Client: The target is a SET domain-containing protein from Fusarium: MAAAVSNAHNSLPQARPSSAGQSHSDLLKVVRSDQPFKSAAISLVSLPPGALFAKITEATHAPRATWTSFQTGRDEHMEFNSDIVFINHSCDPNLVVDTARMEVRVADDRHIARGDELTWFYPSAEWEMAQSFPCECGTERCLVAIRGSRYVEPEKLKGYFLNQHIHELMEEQ

The starting nanobody, numbered sequentially, is: QLQLVESGGGLVQAGGSMRLSCAASRNIRNFIVAWHRQAPGKQRELVAKILLTDTYYADSVKGRFTISRDNTKNTVYLQMNSLKVEDTAVYYCAAAAPRWGVLYWGQGTQVTVSS

Co-folded model of the target and the binder:
Amino acid sequence: MAAAVSNAHNSLPQARPSSAGQSHSDLLKVVRSDQPFKSAAISLVSLPPGALFAKITEATHAPRATWTSFQTGRDEHMEFNSDIVFINHSCDPNLVVDTARMEVRVADDRHIARGDELTWFYPSAEWEMAQSFPCECGTERCLVAIRGSRYVEPEKLKGYFLNQHIHELMEEQ
Amino acid sequence: QLQLVESGGGLVQAGGSMRLSCAASRNIRNFIVAWHRQAPGKQRELVAKILLTDTYYADSVKGRFTISRDNTKNTVYLQMNSLKVEDTAVYYCAAAAPRWGVLYWGQGTQVTVSS
């Protein structure tokens, strides 16, 4: 096997992992959008509803929420440290981020196809986001502004996968 | 908030080289980072940008300028070689977080190329 600077089993440190690495280059590619300074994660695979898309194996503790973190518990935040961080929000998502299992799965109500933009519902893990942003998904489910589950009427959260810490926080209101 | 501070500008003779730095107040490893420039009386224009290892250069600078990053220092660089008088401008660093689209700008650093 010919070695490149970034390649091969004879490179030191190691050969690039196929599906569990920081880039996930066998599962998604990150592209620049037509919109200035916007990116998207595009699926390189086709998978049925509910299928495992990726394990979240590179995450590390973050002492506070940041632009690149995700909430994994009541008071716990982590940095993805992988190209999963590029998966945008949608109010009609095709992926689920399950923080208890640390995995990304295809939503139960649809498949993904190669070339689809990958999305997940950020309020399913984020209780209070440090900064809200406008949602441009355009769907009937659109929440218009994404601030975290604290700011969403419970009726509008029905039908979404929600992580356990979100359920617990909702009960404490 | 993200703050960006440019440095490294100054006076340089045509044909010379200069390296600009854009230091960020926090980790920008996954941000889209770009250099723009604005010459007197002209509109601000994109010069180069980087997303992960993917780079883009305006035609006017391709082959002469190189954008790079050092994530351990939260810094993005613009190496400018074979400078021309036409490269004279204020150079601005801009960054956008993934997923969010919020854009942050630095205050700029002057580059003056003399003949």

Consultant: All structures and binding effects here are computed, not measured, and could be mistaken.

Client: Binder Asn30, in CDR1, touches target Phe86. Would Asn30→Phe bind more weakly than the start, or more strongly?

Consultant: Far more strongly, by prediction, so this becomes the template. Phe30 meets target Asn81, Ser82, Val85 and Phe86, probably covering this partly hydrophobic patch better than a small amide can.

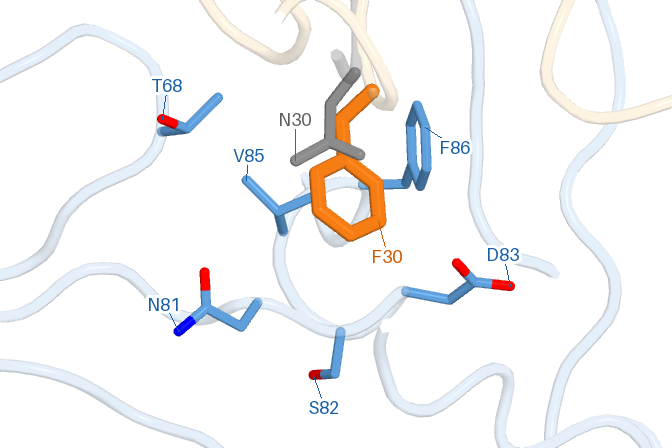
Asn30→Phe beside target Asn81, Val85 and Phe86, with the old side chain gray, the new one orange and target residues blue. Only one of the repeated predictions is pictured each time, with dashes for its possible hydrogen bonds; a bond that most other predictions lack is treated as absent in the text.

Client: Binder Phe31 grazes target Trp67 and Thr68, while CDR3's Arg99 hydrogen-bonds to the target backbone at Trp67, Ser69 and Val85. Would Phe31→His/Arg99→Ile be an upgrade?

Consultant: No, a large predicted downgrade, with no reliable bound model. Isoleucine cannot make arginine's side-chain hydrogen bonds, though either edit could be responsible.

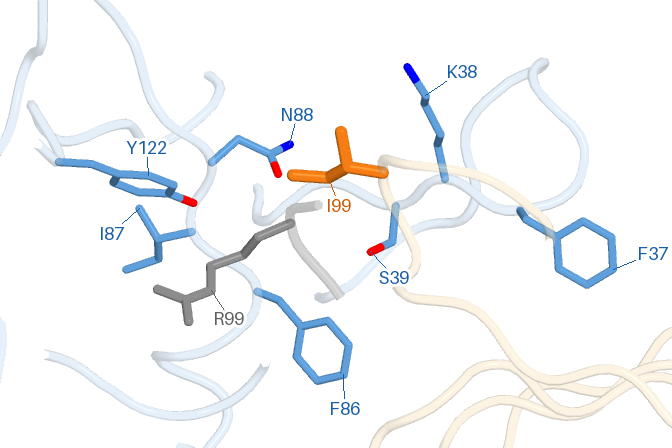
Arg99→Ile overlaid on the template's pose, near target Phe86, Ile87 and Tyr122.

Client: Binder Gly101 has no steady target contact. Does binding rise after Gly101→Asn?

Consultant: No, it is predicted to fall. Asn101 reaches target Lys38, so the contacts don't explain the decline.

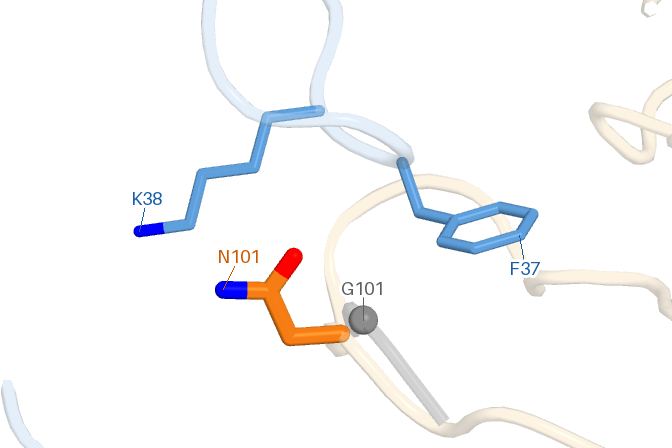
Gly101→Asn beside target Phe37 and Lys38.

Client: Binder Tyr56 brushes target Arg32, and Leu103 rests on target Phe37. Your call on Tyr56→Glu/Leu103→Tyr: keep, cut or indifferent?

Consultant: Cut; modelled binding worsens. Glu56 forms a salt bridge with Arg32 and Tyr103 still meets Phe37, but binder Asp54 loses its Arg32 bridge and His36 its Phe37 contact. Those losses may outweigh the gain.

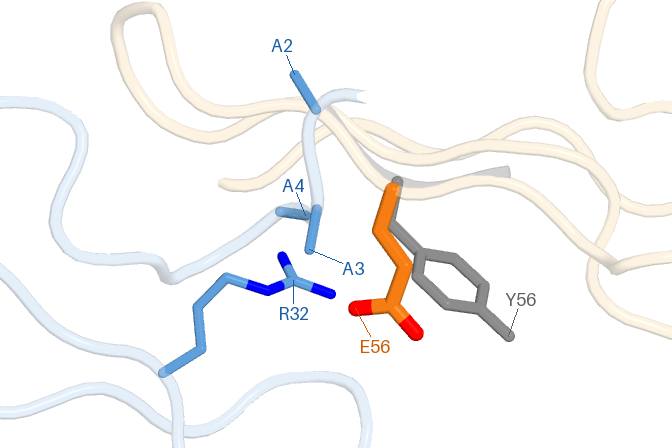
Tyr56→Glu beside target Arg32.

Client: Binder Pro98 lies against target Thr68 and Phe86, next to the backbone-binding Arg99. Does Pro98→Ile/Arg99→Lys improve or worsen binding?

Consultant: It greatly worsens predicted binding, leaving the placement uncertain. The charge survives, so proline's rigidity, arginine's several hydrogen-bond donors, or both may matter.

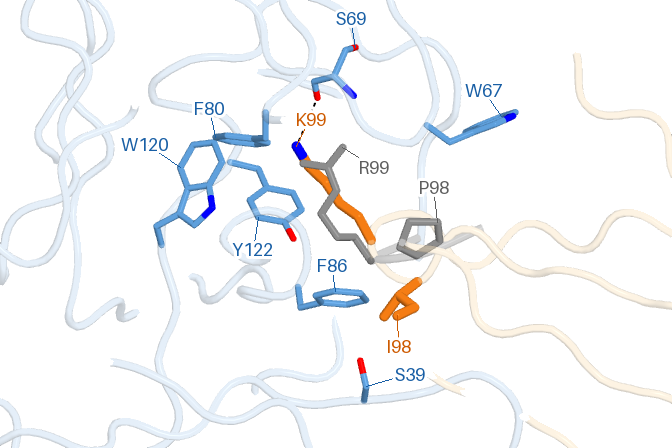
Pro98→Ile/Arg99→Lys near target Trp67, Ser69, Phe86 and Tyr122.

Client: Binder Phe30 covers target Asn81, Ser82, Val85 and Phe86. Is Phe30→Gly an improvement or a regression?

Consultant: A severe computed regression, without a dependable complex. Removing the ring presumably uncovers that patch, and glycine may also loosen CDR1.

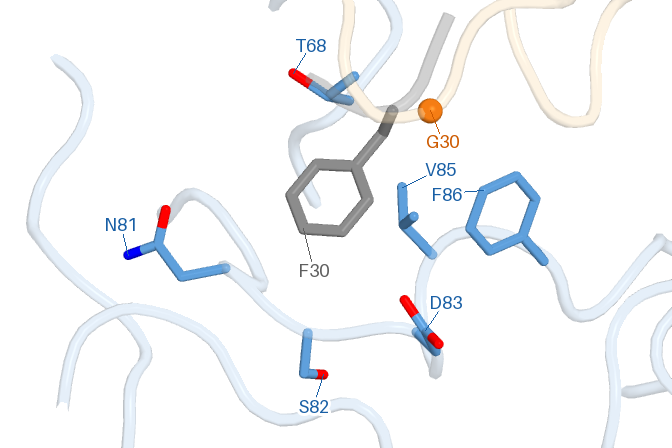
Phe30→Gly beside target Asn81, Val85 and Phe86.

Client: Binder Trp100 contacts target Trp67, Tyr122, Met129 and Phe133, and hydrogen-bonds to Trp67's backbone. Would Trp100→Gly be weaker or stronger?

Consultant: Weaker, the predictions say. Gly100 only skims target Lys38 and Trp67, and binder Tyr104 loses its hydrogen bond to Trp67. Lost aromatic packing is the likely cost.

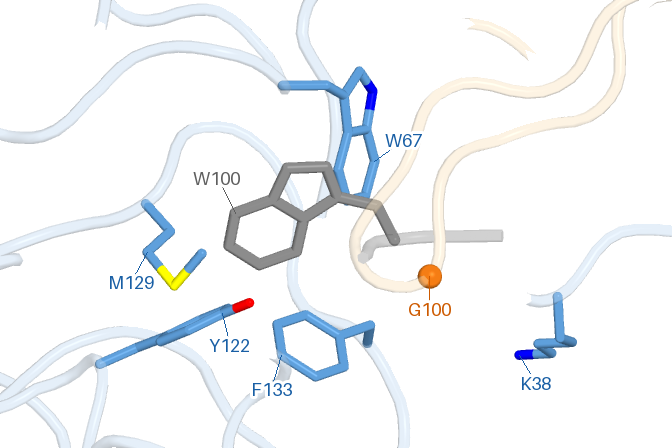
Trp100→Gly near target Trp67, Met129 and Phe133.

Client: Suppose both rings go, from the target's Phe86 and Trp67 patches, in Phe30→Leu/Trp100→Gly. An upgrade?

Consultant: No, a steep predicted downgrade, with no settled pose. It fares worse than Trp100→Gly alone, suggesting that leucine, though hydrophobic, cannot replace Phe30's broad, flat face.

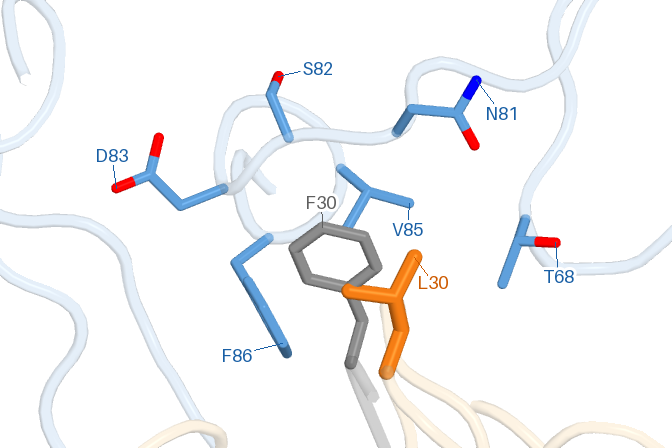
Phe30→Leu beside target Val85 and Phe86.

Client: In CDR2, Leu51 touches target Val30 and Phe86, and Asp54 pairs with target Arg32. Does binding rise after Leu51→Ile/Asp54→Thr?

Consultant: No, modelled binding falls. Ile51 meets Arg32 and Phe86, while Thr54 makes no lasting contact. The missing salt bridge or isoleucine's different branching could account for it.

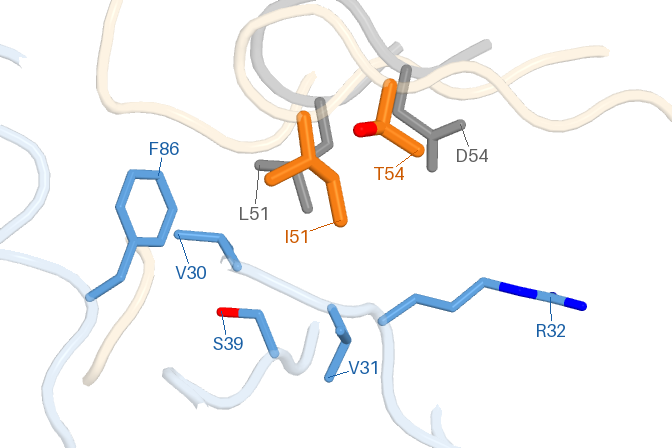
Leu51→Ile/Asp54→Thr near target Val30, Arg32 and Phe86.

Client: Binder Phe30 and Pro98 both lean on target Phe86. Keep or cut Phe30→Trp/Pro98→Ile?

Consultant: Cut; predicted binding worsens sharply. Trp30 adds hydrogen bonds to target Asp83 and the Ser82 backbone, while Ile98 trades target Thr68 for Lys38 and Ser39. Losing proline may distort CDR3, but neither edit is isolated.

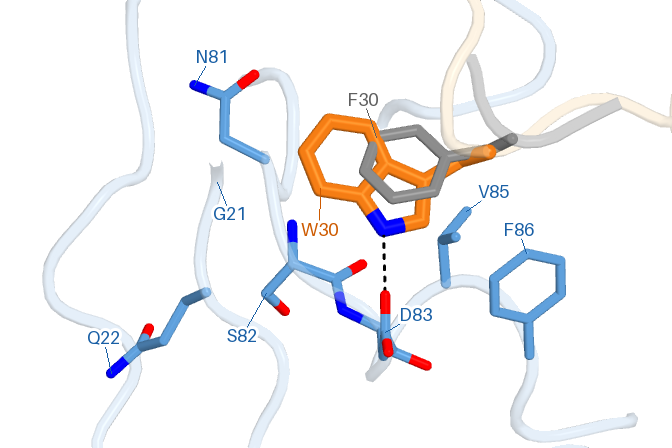
Phe30→Trp beside target Ser82, Asp83 and Phe86.

Client: Binder Phe30 sits against target Val85 and Phe86, and Trp100 against target Met129 and Phe133. Does Phe30→Leu/Trp100→Asp improve or worsen binding?

Consultant: It is expected to worsen it greatly, and no convincing complex emerges. Besides removing two rings, it probably puts a charge among nonpolar groups.

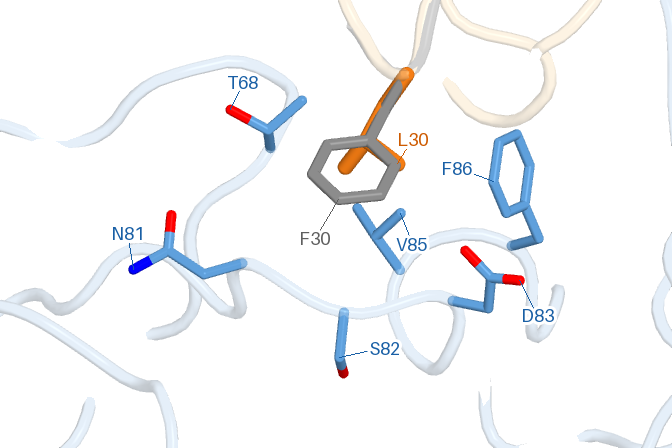
Phe30→Leu overlaid on the template's pose, near target Val85 and Phe86.

Client: Binder Arg99 bonds to the target backbone, and Leu103 touches target Phe37. Is Arg99→Leu/Leu103→Glu an improvement or a regression?

Consultant: A major predicted regression, with the binder's position unresolved. Both edits look mismatched: hydrocarbon where hydrogen bonds are made, and an acid against a hydrophobic ring.

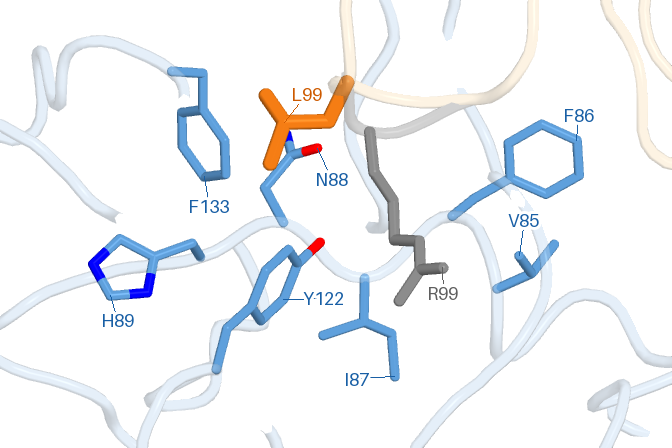
Arg99→Leu near target Val85, Ile87 and Tyr122.

Client: Binder Ala97 nestles against target Trp67. Would Ala97→Leu be weaker or stronger?

Consultant: Much weaker in the modelling, which finds no trustworthy pose. There may be too little room beside Trp67 for leucine.

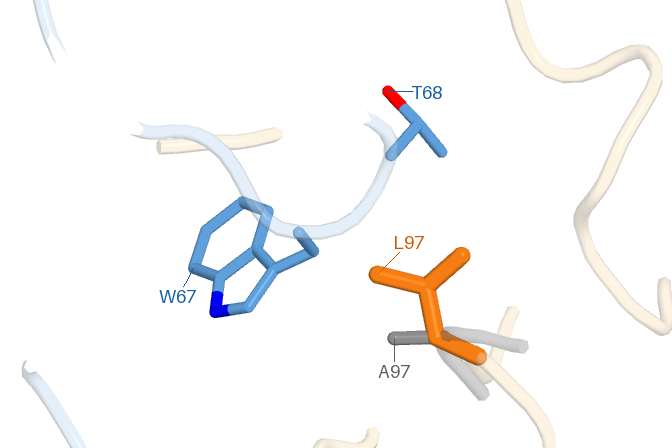
Ala97→Leu beside target Trp67 and Thr68.

Client: Binder Leu51 contacts target Val30 and Phe86, and Ala97 target Trp67. Would Leu51→Phe/Ala97→Asp be an upgrade?

Consultant: No, a large computed downgrade, with no clear bound arrangement. Crowding at 51 and a buried charge at 97 are both plausible causes.

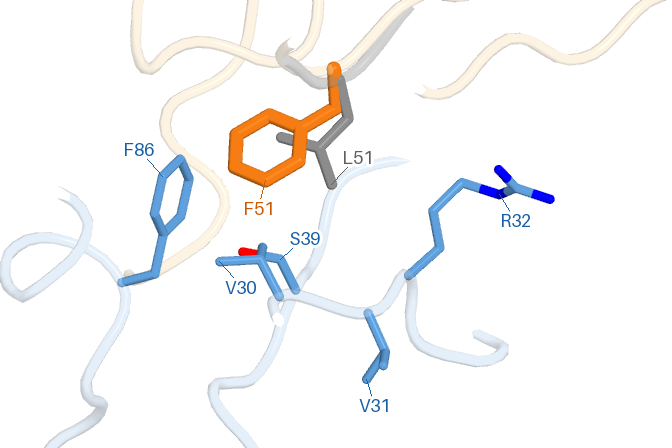
Leu51→Phe overlaid on the template's pose, near target Val30, Arg32 and Phe86.

Client: Binder Lys49 lies against target Arg32, and Ala97 against target Trp67. Does binding rise after Lys49→Glu/Ala97→Pro?

Consultant: Yes, predicted binding rises, and this design becomes the template. Glu49 forms a salt bridge with Arg32, although binder Asp54 loses its own, and Pro97 keeps the Trp67 contact. Replacing repulsion with attraction probably helps, and compact proline may steady CDR3, but their shares cannot be separated.

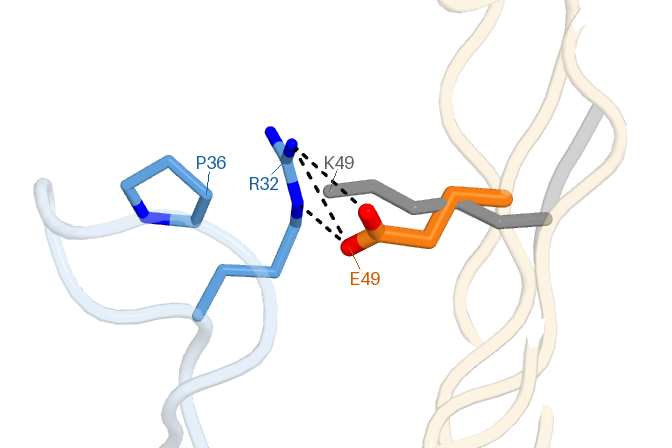
Lys49→Glu beside target Arg32 and Pro36.

Client: Binder Tyr56 now rests on target Arg32, while Gly101 still lacks a steady partner. Keep or cut Tyr56→Glu/Gly101→Asn?

Consultant: Keep; modelled binding improves, making this the template. Glu56 forms a salt bridge with Arg32, and Asn101 hydrogen-bonds to target Lys38. Both edits appear in earlier losing designs, so context seems to matter: Glu49 and Pro97 are now present, and Leu103 is retained.

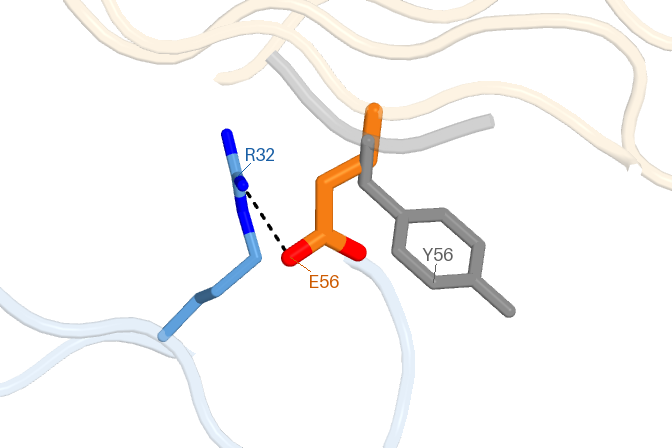
Tyr56→Glu beside target Arg32.

Client: Binder Leu51 touches target Val30, Arg32 and Phe86, and Pro98 target Thr68, Val85 and Phe86. Does Leu51→Arg/Pro98→Gly improve or worsen binding?

Consultant: It worsens it sharply, by prediction. Arg51 sits by the like-charged Arg32, and Gly98 makes only glancing contacts. Repulsion, lost packing and a looser loop could all contribute.

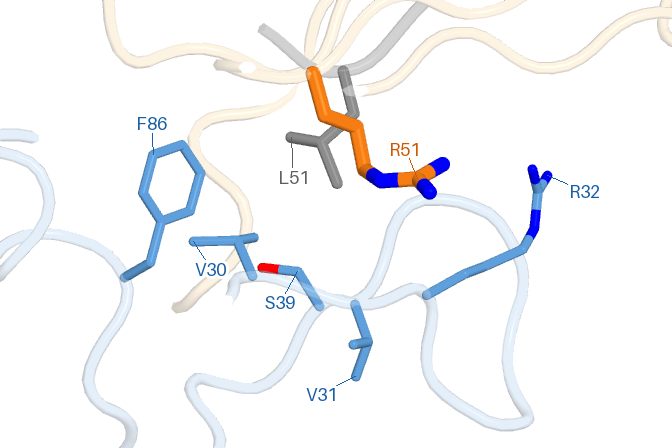
Leu51→Arg near target Val30, Arg32 and Phe86.

Client: With binder Leu51 on those same three target residues, is Leu51→Trp an improvement or a regression?

Consultant: A large predicted regression. Trp51 additionally reaches target Val31 and Ser39, but binder Leu52 leaves target Val30, and Asp54 loses a backbone hydrogen bond with Arg32. The bulky ring probably displaces its neighbours.

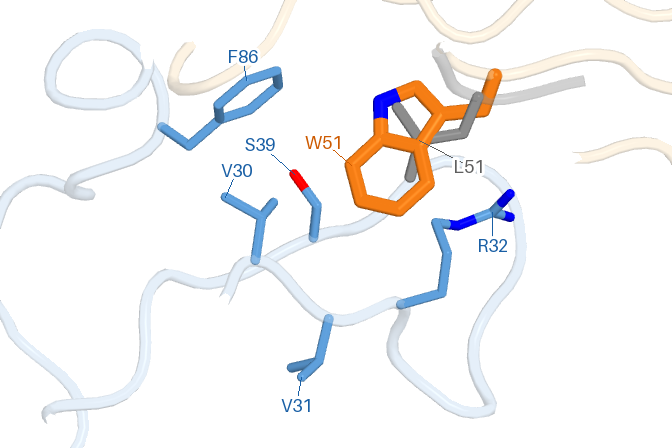
Leu51→Trp near target Val30, Val31, Arg32 and Ser39.

Client: Which design ranks highest overall?

Consultant: The one carrying Asn30→Phe/Lys49→Glu/Tyr56→Glu/Ala97→Pro/Gly101→Asn, predicted to bind far better than the start: QLQLVESGGGLVQAGGSMRLSCAASRNIRFFIVAWHRQAPGKQRELVAEILLTDTEYADSVKGRFTISRDNTKNTVYLQMNSLKVEDTAVYYCAAAPPRWNVLYWGQGTQVTVSS

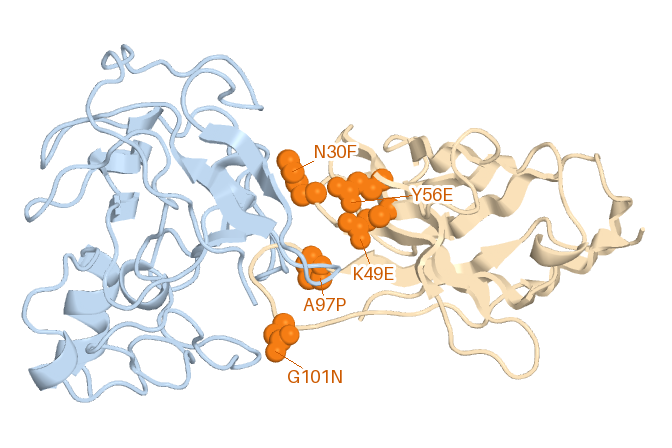
The whole final complex, target pale blue and binder pale orange, with side chains that differ from the start as orange spheres.

Client: So what does this target want from a binder?

Consultant: The predictions favor two aromatic anchors: Phe30 on the target's Val85 and Phe86 patch, and Trp100 among target Trp67, Met129 and Phe133. Elsewhere in CDR3, they favor compact alanine or proline at 97, Pro98, and Arg99 bonding to the target backbone, though the evidence for those last two comes from paired edits.

Around target Arg32, they favor acids at binder positions 49, 54 and 56, with a moderately sized leucine at 51. The best design also keeps Leu103 on target Phe37 and offers Asn101 to target Lys38, although Asn101 and Glu56 are favored only in combination with other edits.

They argue against stripping either anchor's ring, adding bulk at 51 or 97, and placing positive charge beside Arg32. Extra contacts alone do not assure better predicted binding, especially when neighbouring residues lose theirs.